A nanobody against ribosomal protein bS20

The target is small ribosomal subunit protein bS20 from Eubacteriales: MANIKSAKKRIKVIDKKTAQNRRIKENLKKILKDYNQTLASGDLEAAAEKRTLAEKALKKAASRHTISKQSANRKVSQITRKLNAAKAAE

The starting design is a nanobody of 123 residues: QVQLVESGGGLVQAGGSLRLSCAASGRAFRLMSMAWFRQAPGKEREFVAAVGARGDTDYADSVKGRFTISRDNAKNTVFLQMNSLKPEDTAVYYCAAIILPDWSTDPDDYDYWGQGTQVTVSS

Computed backbone of the complex, before any changes:
């Protein structure tokens, strides 16, 4: 029955990692939402600062394996393209 | 802040027509690519039609020839004319937008969403 105790410990570790990933993803969603709202308001200086914050959060999430590196790179490209499109219309 | 408000949904008989409108507030409309998505109960949100910031359009195969998307930049409004409606077109229809010149068929790429309007097609 030693395997039962080992299985319970592994289940606890998996639950903690899942909870940490959820917190990281929730924080990332908040940062991206704030960036998109600021961008739509037309405050391009604030949006540029929030783009930098979002890029850092995306890269941190990728380094922690919460999201793939490919997904993070794609999203960084998208937020950069959105800011550039908004600046070009000014 | 961009706000998108859909209207024009309702109950219609199979073979009938409806015209959906999506009114956008905010100053970024001309920069946006706009799309319609729909979601039937128990299904994932699916792409219906898009119009890019430059006016180019695309349609899901299931609606080609029946639905027409258009935009009116002076009114900050996107329309979806839905003809020859079928019971399988029954869904909540959502308007979505992104500040990029090109559209996407992936709903996860869109940053601004309306609340949706119900379309019900009875047989």
């Amino acid at each position: 029955m030693a395997n039962i105790k080992s299985a319970k410990k592994r289940i606890k570790v998996i639950d903690k990692k899942t909870a940490q990933n959820r917190r990281i993803k929730e924080n990332l969603k908040k940062i991206l939402k704030d960036y998109n709202q600021t961008l739509a308001s037309g405050d391009l200086e604030a949006a540029a600062e929030k783009r930098t914050l979002a890029e850092k959060a995306l890269k941190k999430a990728a380094s922690r394996h919460t999201i793939s590196k490919q997904s993070a790179n794609r999203k960084v490209s998208q937020i950069t393209r959105k800011l550039n499109a908004a600046k070009a219309a000014e | 802040q961009v706000q998108l408000v859909e209207s024009g949904g309702g109950l219609v008989q199979a073979g009938g027509s409806l015209r959906l409108s999506c009114a956008a507030s905010g100053r970024a409309f001309r920069l946006m690519s706009m799309a319609w998505f729909r979601q039937a109960p128990g299904k994932e949100r699916e792409f219906v039609a898009a119009v890019g910031a430059r006016g180019d359009t695309d349609y899901a195969d299931s609606v080609k020839g029946r639905f027409t998307i258009s935009r009116d930049n002076a009114k900050n409004t996107v329309f979806l004319q839905m003809n020859s409606l079928k019971p399988e077109d029954t869904a909540v229809y959502y308007c979505a937008a992104i500040i990029l010149p090109d559209w996407s068929t992936d709903p996860d790429d869109y940053d601004y969403w309306g609340q949706g309007t119900q379309v019900t097609v009875s047989s």

The site is a largely helical surface that combines nonpolar residues, such as L39, A40 and A89, with the amides N36 and Q78 and the basic R74, R81 and K82. At the start, the nanobody's CDR3 loop rests I99 on target L39 and A40, L100 on R81 and K82, and Y112 on N36 and A40, while its D109 and D111 form salt bridges to R74 and K82, respectively. From CDR1, R27 reaches target S41 and L31 meets A89.

Numbering runs sequentially along each chain and follows no antibody scheme. Every substitution is in the nanobody, and each candidate is compared with the working design, the best so far. All structures and outcomes here are predictions from a structural model, plausible but not checked by experiment.

I99V, in CDR3, scores below the starting design. Isoleucine lies against target L39 and A40, whereas with valine the nanobody cannot be placed reliably. Valine is also branched and nonpolar but is one carbon smaller, so it may fall short of this patch. The starting sequence remains the working design.

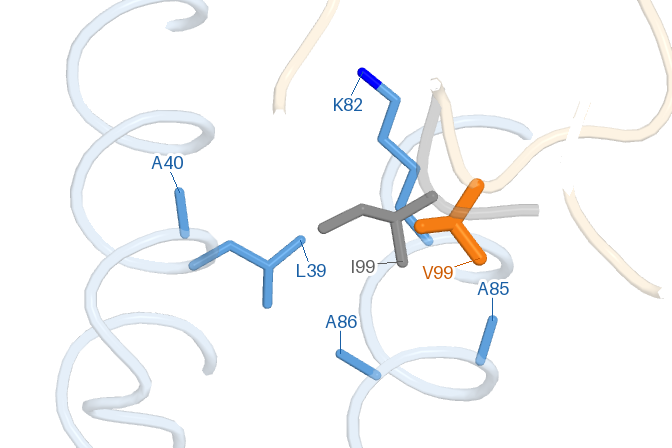
I99V beside target L39, A40 and K82, with the old side chain in gray, the new one in orange and target residues in blue. Here and below, any dashes link polar atoms that lie close in one sampled model; the text follows the consensus of the predictions, so the two can differ.

The CDR1 substitution L31I scores above the working design and is carried forward. Leucine touches target A89, and isoleucine keeps that contact while adding A86. The side chains are the same size, so the gain probably comes from shape: branching nearer the backbone may fit better against alanines a helical turn apart.

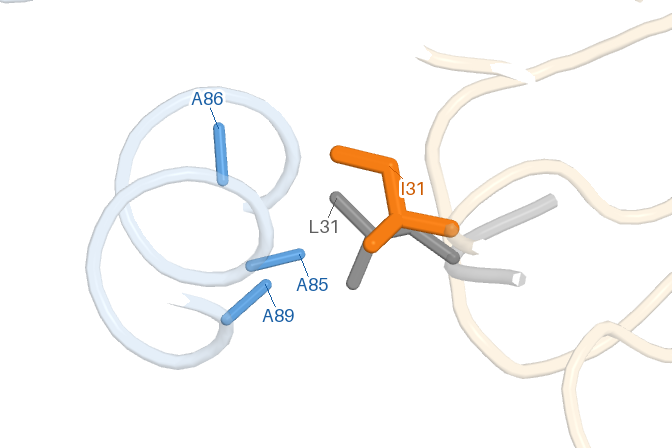
L31I with target A85, A86 and A89.

With A28F, in the same loop, the candidate scores above the working design and replaces it. Alanine reaches only target A40, but phenylalanine spans A40, G42, A86 and A89. Such small residues leave room for a broad ring, which probably buries more nonpolar surface. Nearby, nanobody R27 trades its hydrogen bond to the S41 backbone for contact with G42, and I31 gives up A86.

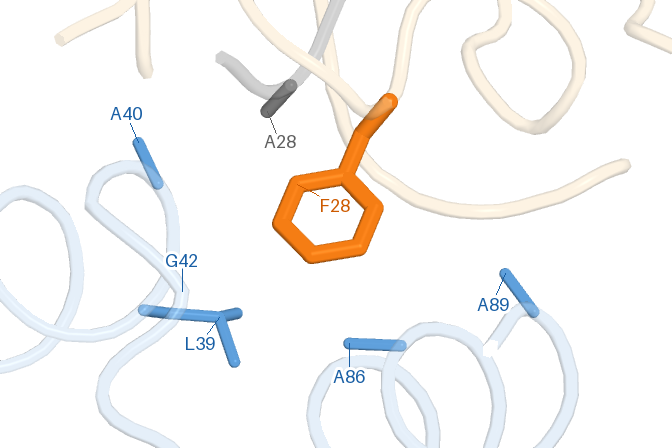
A28F among target A40, G42, A86 and A89.

Together, F28L and the CDR3 substitution D109G score below the working design, and neither is kept. Leucine only grazes target L39, A40 and A86, and nanobody R27 loses its contact with G42. Glycine removes the salt bridge to target R74 and makes no lasting contact instead. Both the thinner packing and the lost charge pair could matter, and their effects cannot be separated here.

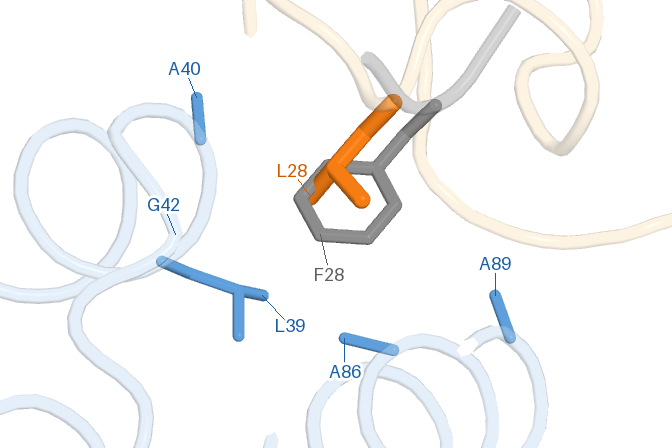
F28L with target L39, A40, G42, A86 and A89.

P101E, in CDR3, scores far below the working design and is dropped. The proline has no persistent contact with the target, yet the glutamate variant has no dependable binding arrangement. Direct contacts do not explain this. Because proline restricts the backbone, it may hold the loop in a shape that presents the neighbouring I99 and L100.

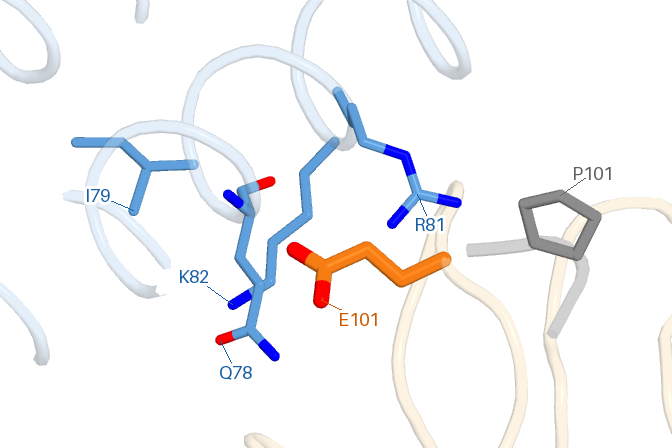
P101E, laid onto the earlier design's pose, near target Q78, R81 and K82.

A candidate carrying W103Y, further along CDR3, scores above the working design, so tyrosine stays. Neither aromatic side chain touches the target consistently, and the contacts offer no explanation. The smaller, more polar ring might suit the loop's own structure.

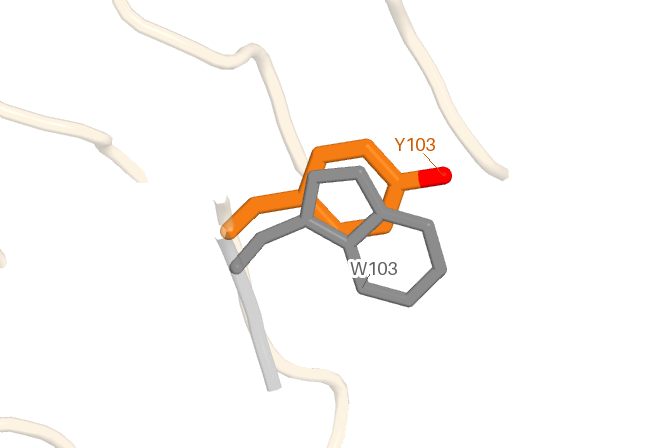
W103Y, with no target residue close enough to be drawn.

I99V, now made alongside F28, I31 and Y103, scores below the working design. Where isoleucine sits firmly on target L39 and A40, valine merely brushes L39, K82 and A85. The extra carbon again appears to be needed for close packing, and I99 is retained.

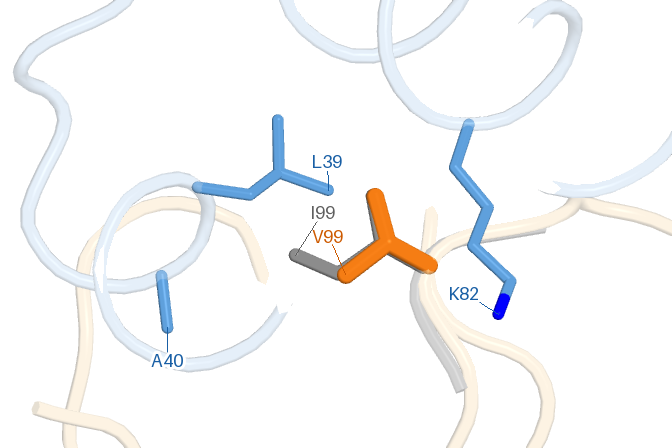
I99V with target L39, A40 and K82.

The CDR3 pair I98R and P107E scores above the working design, and both are adopted. Isoleucine at 98 lies against target K82, while arginine only skims Q78. Position 107 has no regular target contact before or after. Elsewhere in the loop, nanobody D102 gains a salt bridge to target R81. That pairing may account for the improvement, perhaps through a shift in the loop, but neither substitution can be credited alone.

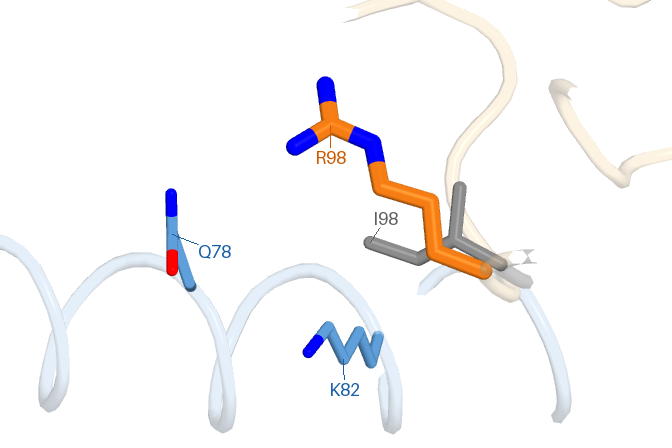
I98R beside target Q78 and K82.

The reversion I31L in CDR1 scores below the working design. By now isoleucine contacts target A85 and A89, and leucine holds only A89. This agrees with the earlier exchange in the opposite direction and suggests that isoleucine covers the alanine-rich helix better. I31 stays.

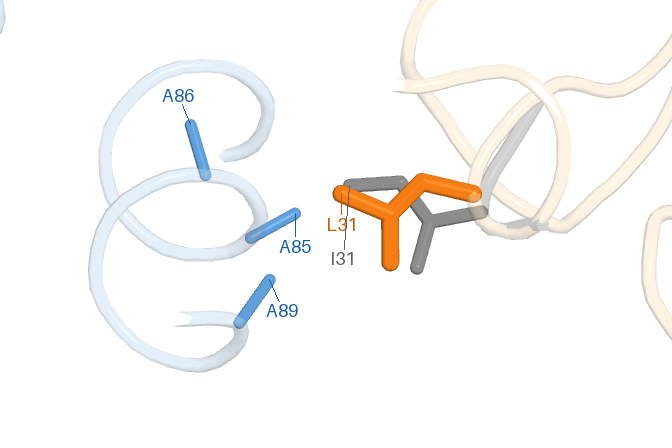
I31L facing target A85, A86 and A89.

R27L, also in CDR1, scores about level with the working design, which keeps its arginine. That residue rests on target G42, whereas leucine makes glancing contact with A40, S41 and G42. Neither the positive charge nor the closer contact seems to contribute much here.

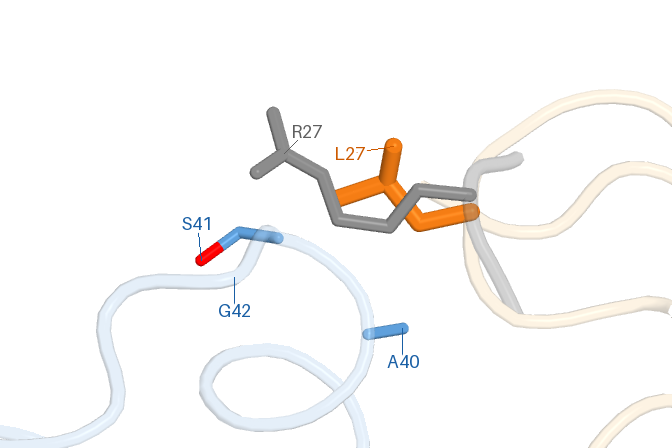
R27L near target A40, S41 and G42.

With D106L in CDR3, the candidate scores much the same as the working design and is not taken up. Aspartate and leucine alike have only marginal contact with target R74. An acid near an arginine might be expected to help, but no salt bridge forms, which may be why the charge is dispensable.

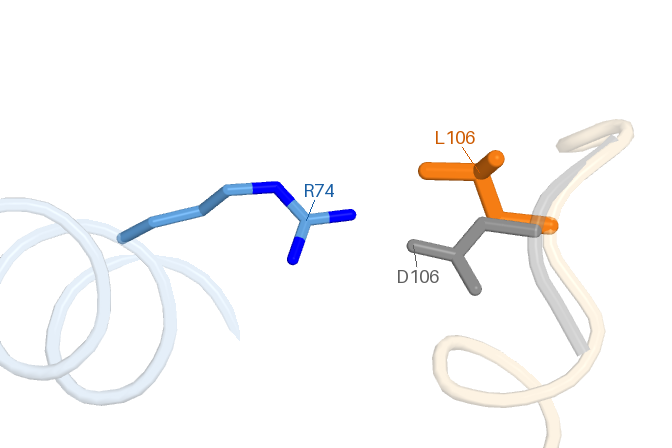
D106L beside target R74.

Combining I99Y and Y112V in CDR3 gives a candidate that scores far below the working design and is discarded. Beforehand, I99 covers target L39 and A40, while Y112 lies on N36 and A40 and hydrogen-bonds to the N36 backbone. Afterwards, no convincing complex is predicted. Tyrosine may be too bulky at 99, and valine at 112 lacks both ring and hydroxyl, so either change or both could be responsible.

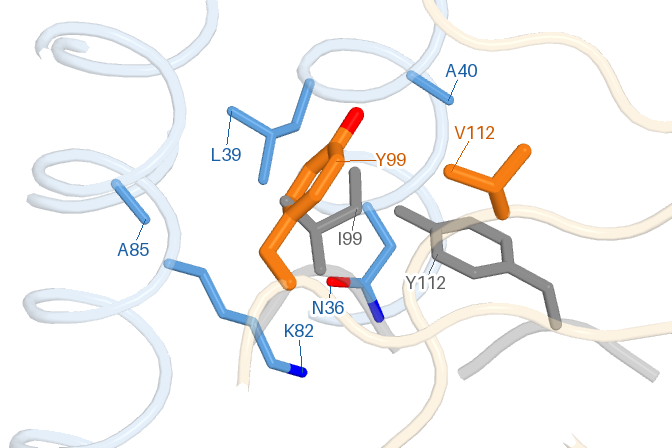
I99Y and Y112V with target N36, L39, A40 and K82.

I31L paired with D109P scores far below the working design, which is left unchanged. The nanobody's placement becomes uncertain, where previously I31 met target A85 and A89, and D109 formed a salt bridge to R74 and a hydrogen bond to Q78. Since I31L alone costs less, D109P probably adds to the damage by removing the carboxylate, constraining the CDR3 backbone, or both.

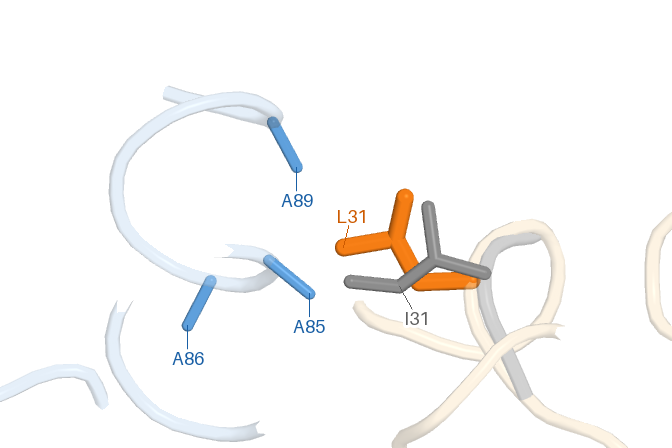
I31L, laid onto the earlier design's pose, with target A85, A86 and A89.

D106N scores on a par with the working design, and aspartate is kept. Asparagine has a similar shape without the charge and stays in the same faint contact with target R74. Taken with the leucine result, this suggests a tolerant position at the rim of the interface.

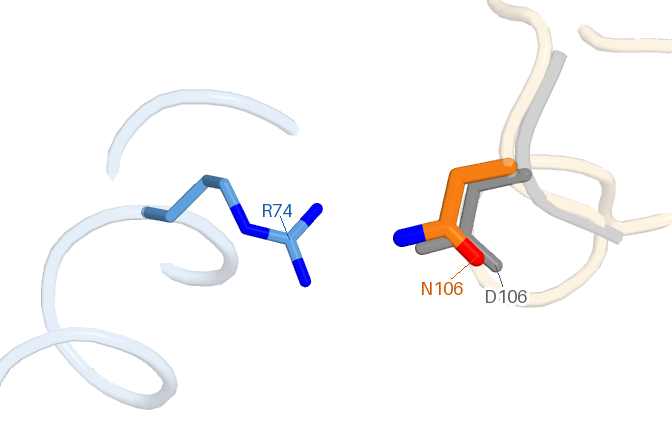
D106N beside target R74.

The CDR3 substitution D111K scores far below the working design and is rejected. Aspartate sits against target N36, hydrogen-bonds to it and forms a salt bridge with K82. With lysine, the model finds no reliable way to seat the nanobody. The reversal would put a positive charge beside K82, probably turning attraction into repulsion.

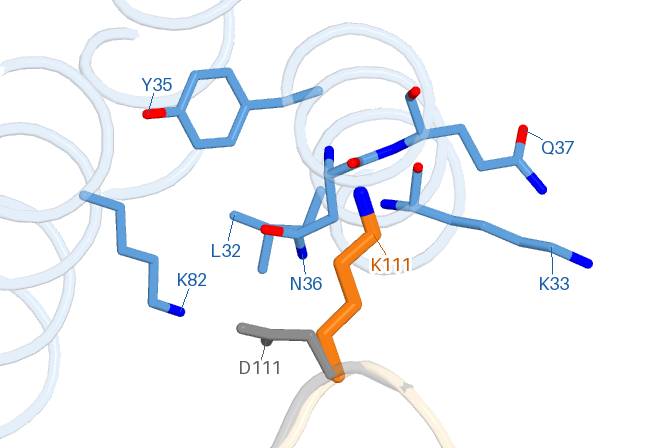
D111K, laid onto the earlier design's pose, near target K33, N36 and K82.

L100Y, in the same loop, scores far below the working design, so leucine remains. Leucine lies along target R81 and K82, whose long side chains offer nonpolar surface beneath their charged tips. Tyrosine keeps only R81, and the salt bridge from nanobody D102 to R81 disappears. The larger, rigid ring probably fits poorly and disturbs the neighbouring charge pair.

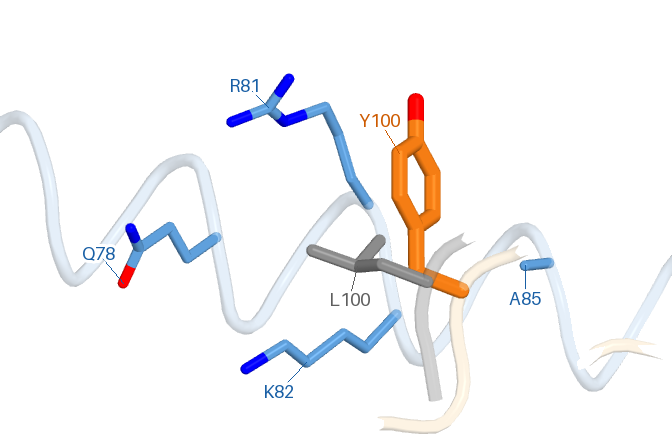
L100Y with target Q78, R81, K82 and A85.

The best design carries A28F, L31I, I98R, W103Y and P107E. It scores far above the starting design, and its interface is predicted with confidence.

Its sequence is: QVQLVESGGGLVQAGGSLRLSCAASGRFFRIMSMAWFRQAPGKEREFVAAVGARGDTDYADSVKGRFTISRDNAKNTVFLQMNSLKPEDTAVYYCAARILPDYSTDEDDYDYWGQGTQVTVSS

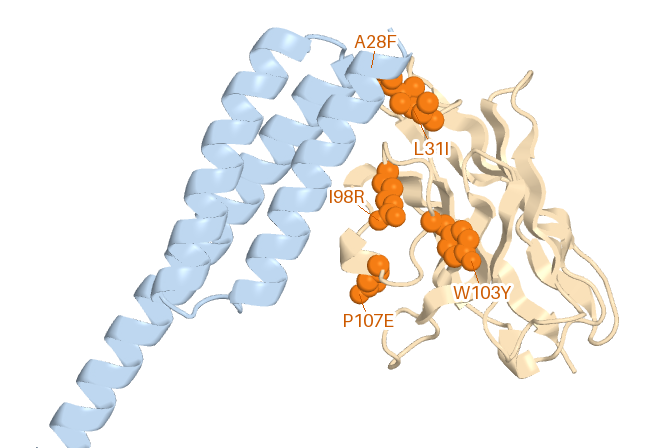
The final complex, with the target in pale blue, the nanobody in pale orange and the side chains that differ from the start as orange spheres.

Against this target, the predictions favor closely fitted nonpolar side chains on the alanine-rich surface. In the nanobody, that means a broad aromatic ring at 28 over target A40, G42, A86 and A89, isoleucine at 31 against A85 and A89, and isoleucine at 99 against L39 and A40. Leucine at 100 suits the stems of target R81 and K82. Nanobody Y112 adds packing and a backbone hydrogen bond at target N36, and joins the framework residue V2 on A40.

The predictions also favor acidic CDR3 residues opposite the target's basic ones: D102 with R81, D109 with R74 and D111 with K82. Proline at 101 and tyrosine at 103 are preferred despite making no steady contact, R98 and E107 are supported only as a pair, and positions 27 and 106 tolerate the replacements tried. The changes to avoid are valine at 99, leucine at 31, tyrosine at 100, glutamate at 101 and a positive charge at 111, along with the combinations that remove the ring at 28 or 112 or the acid at 109.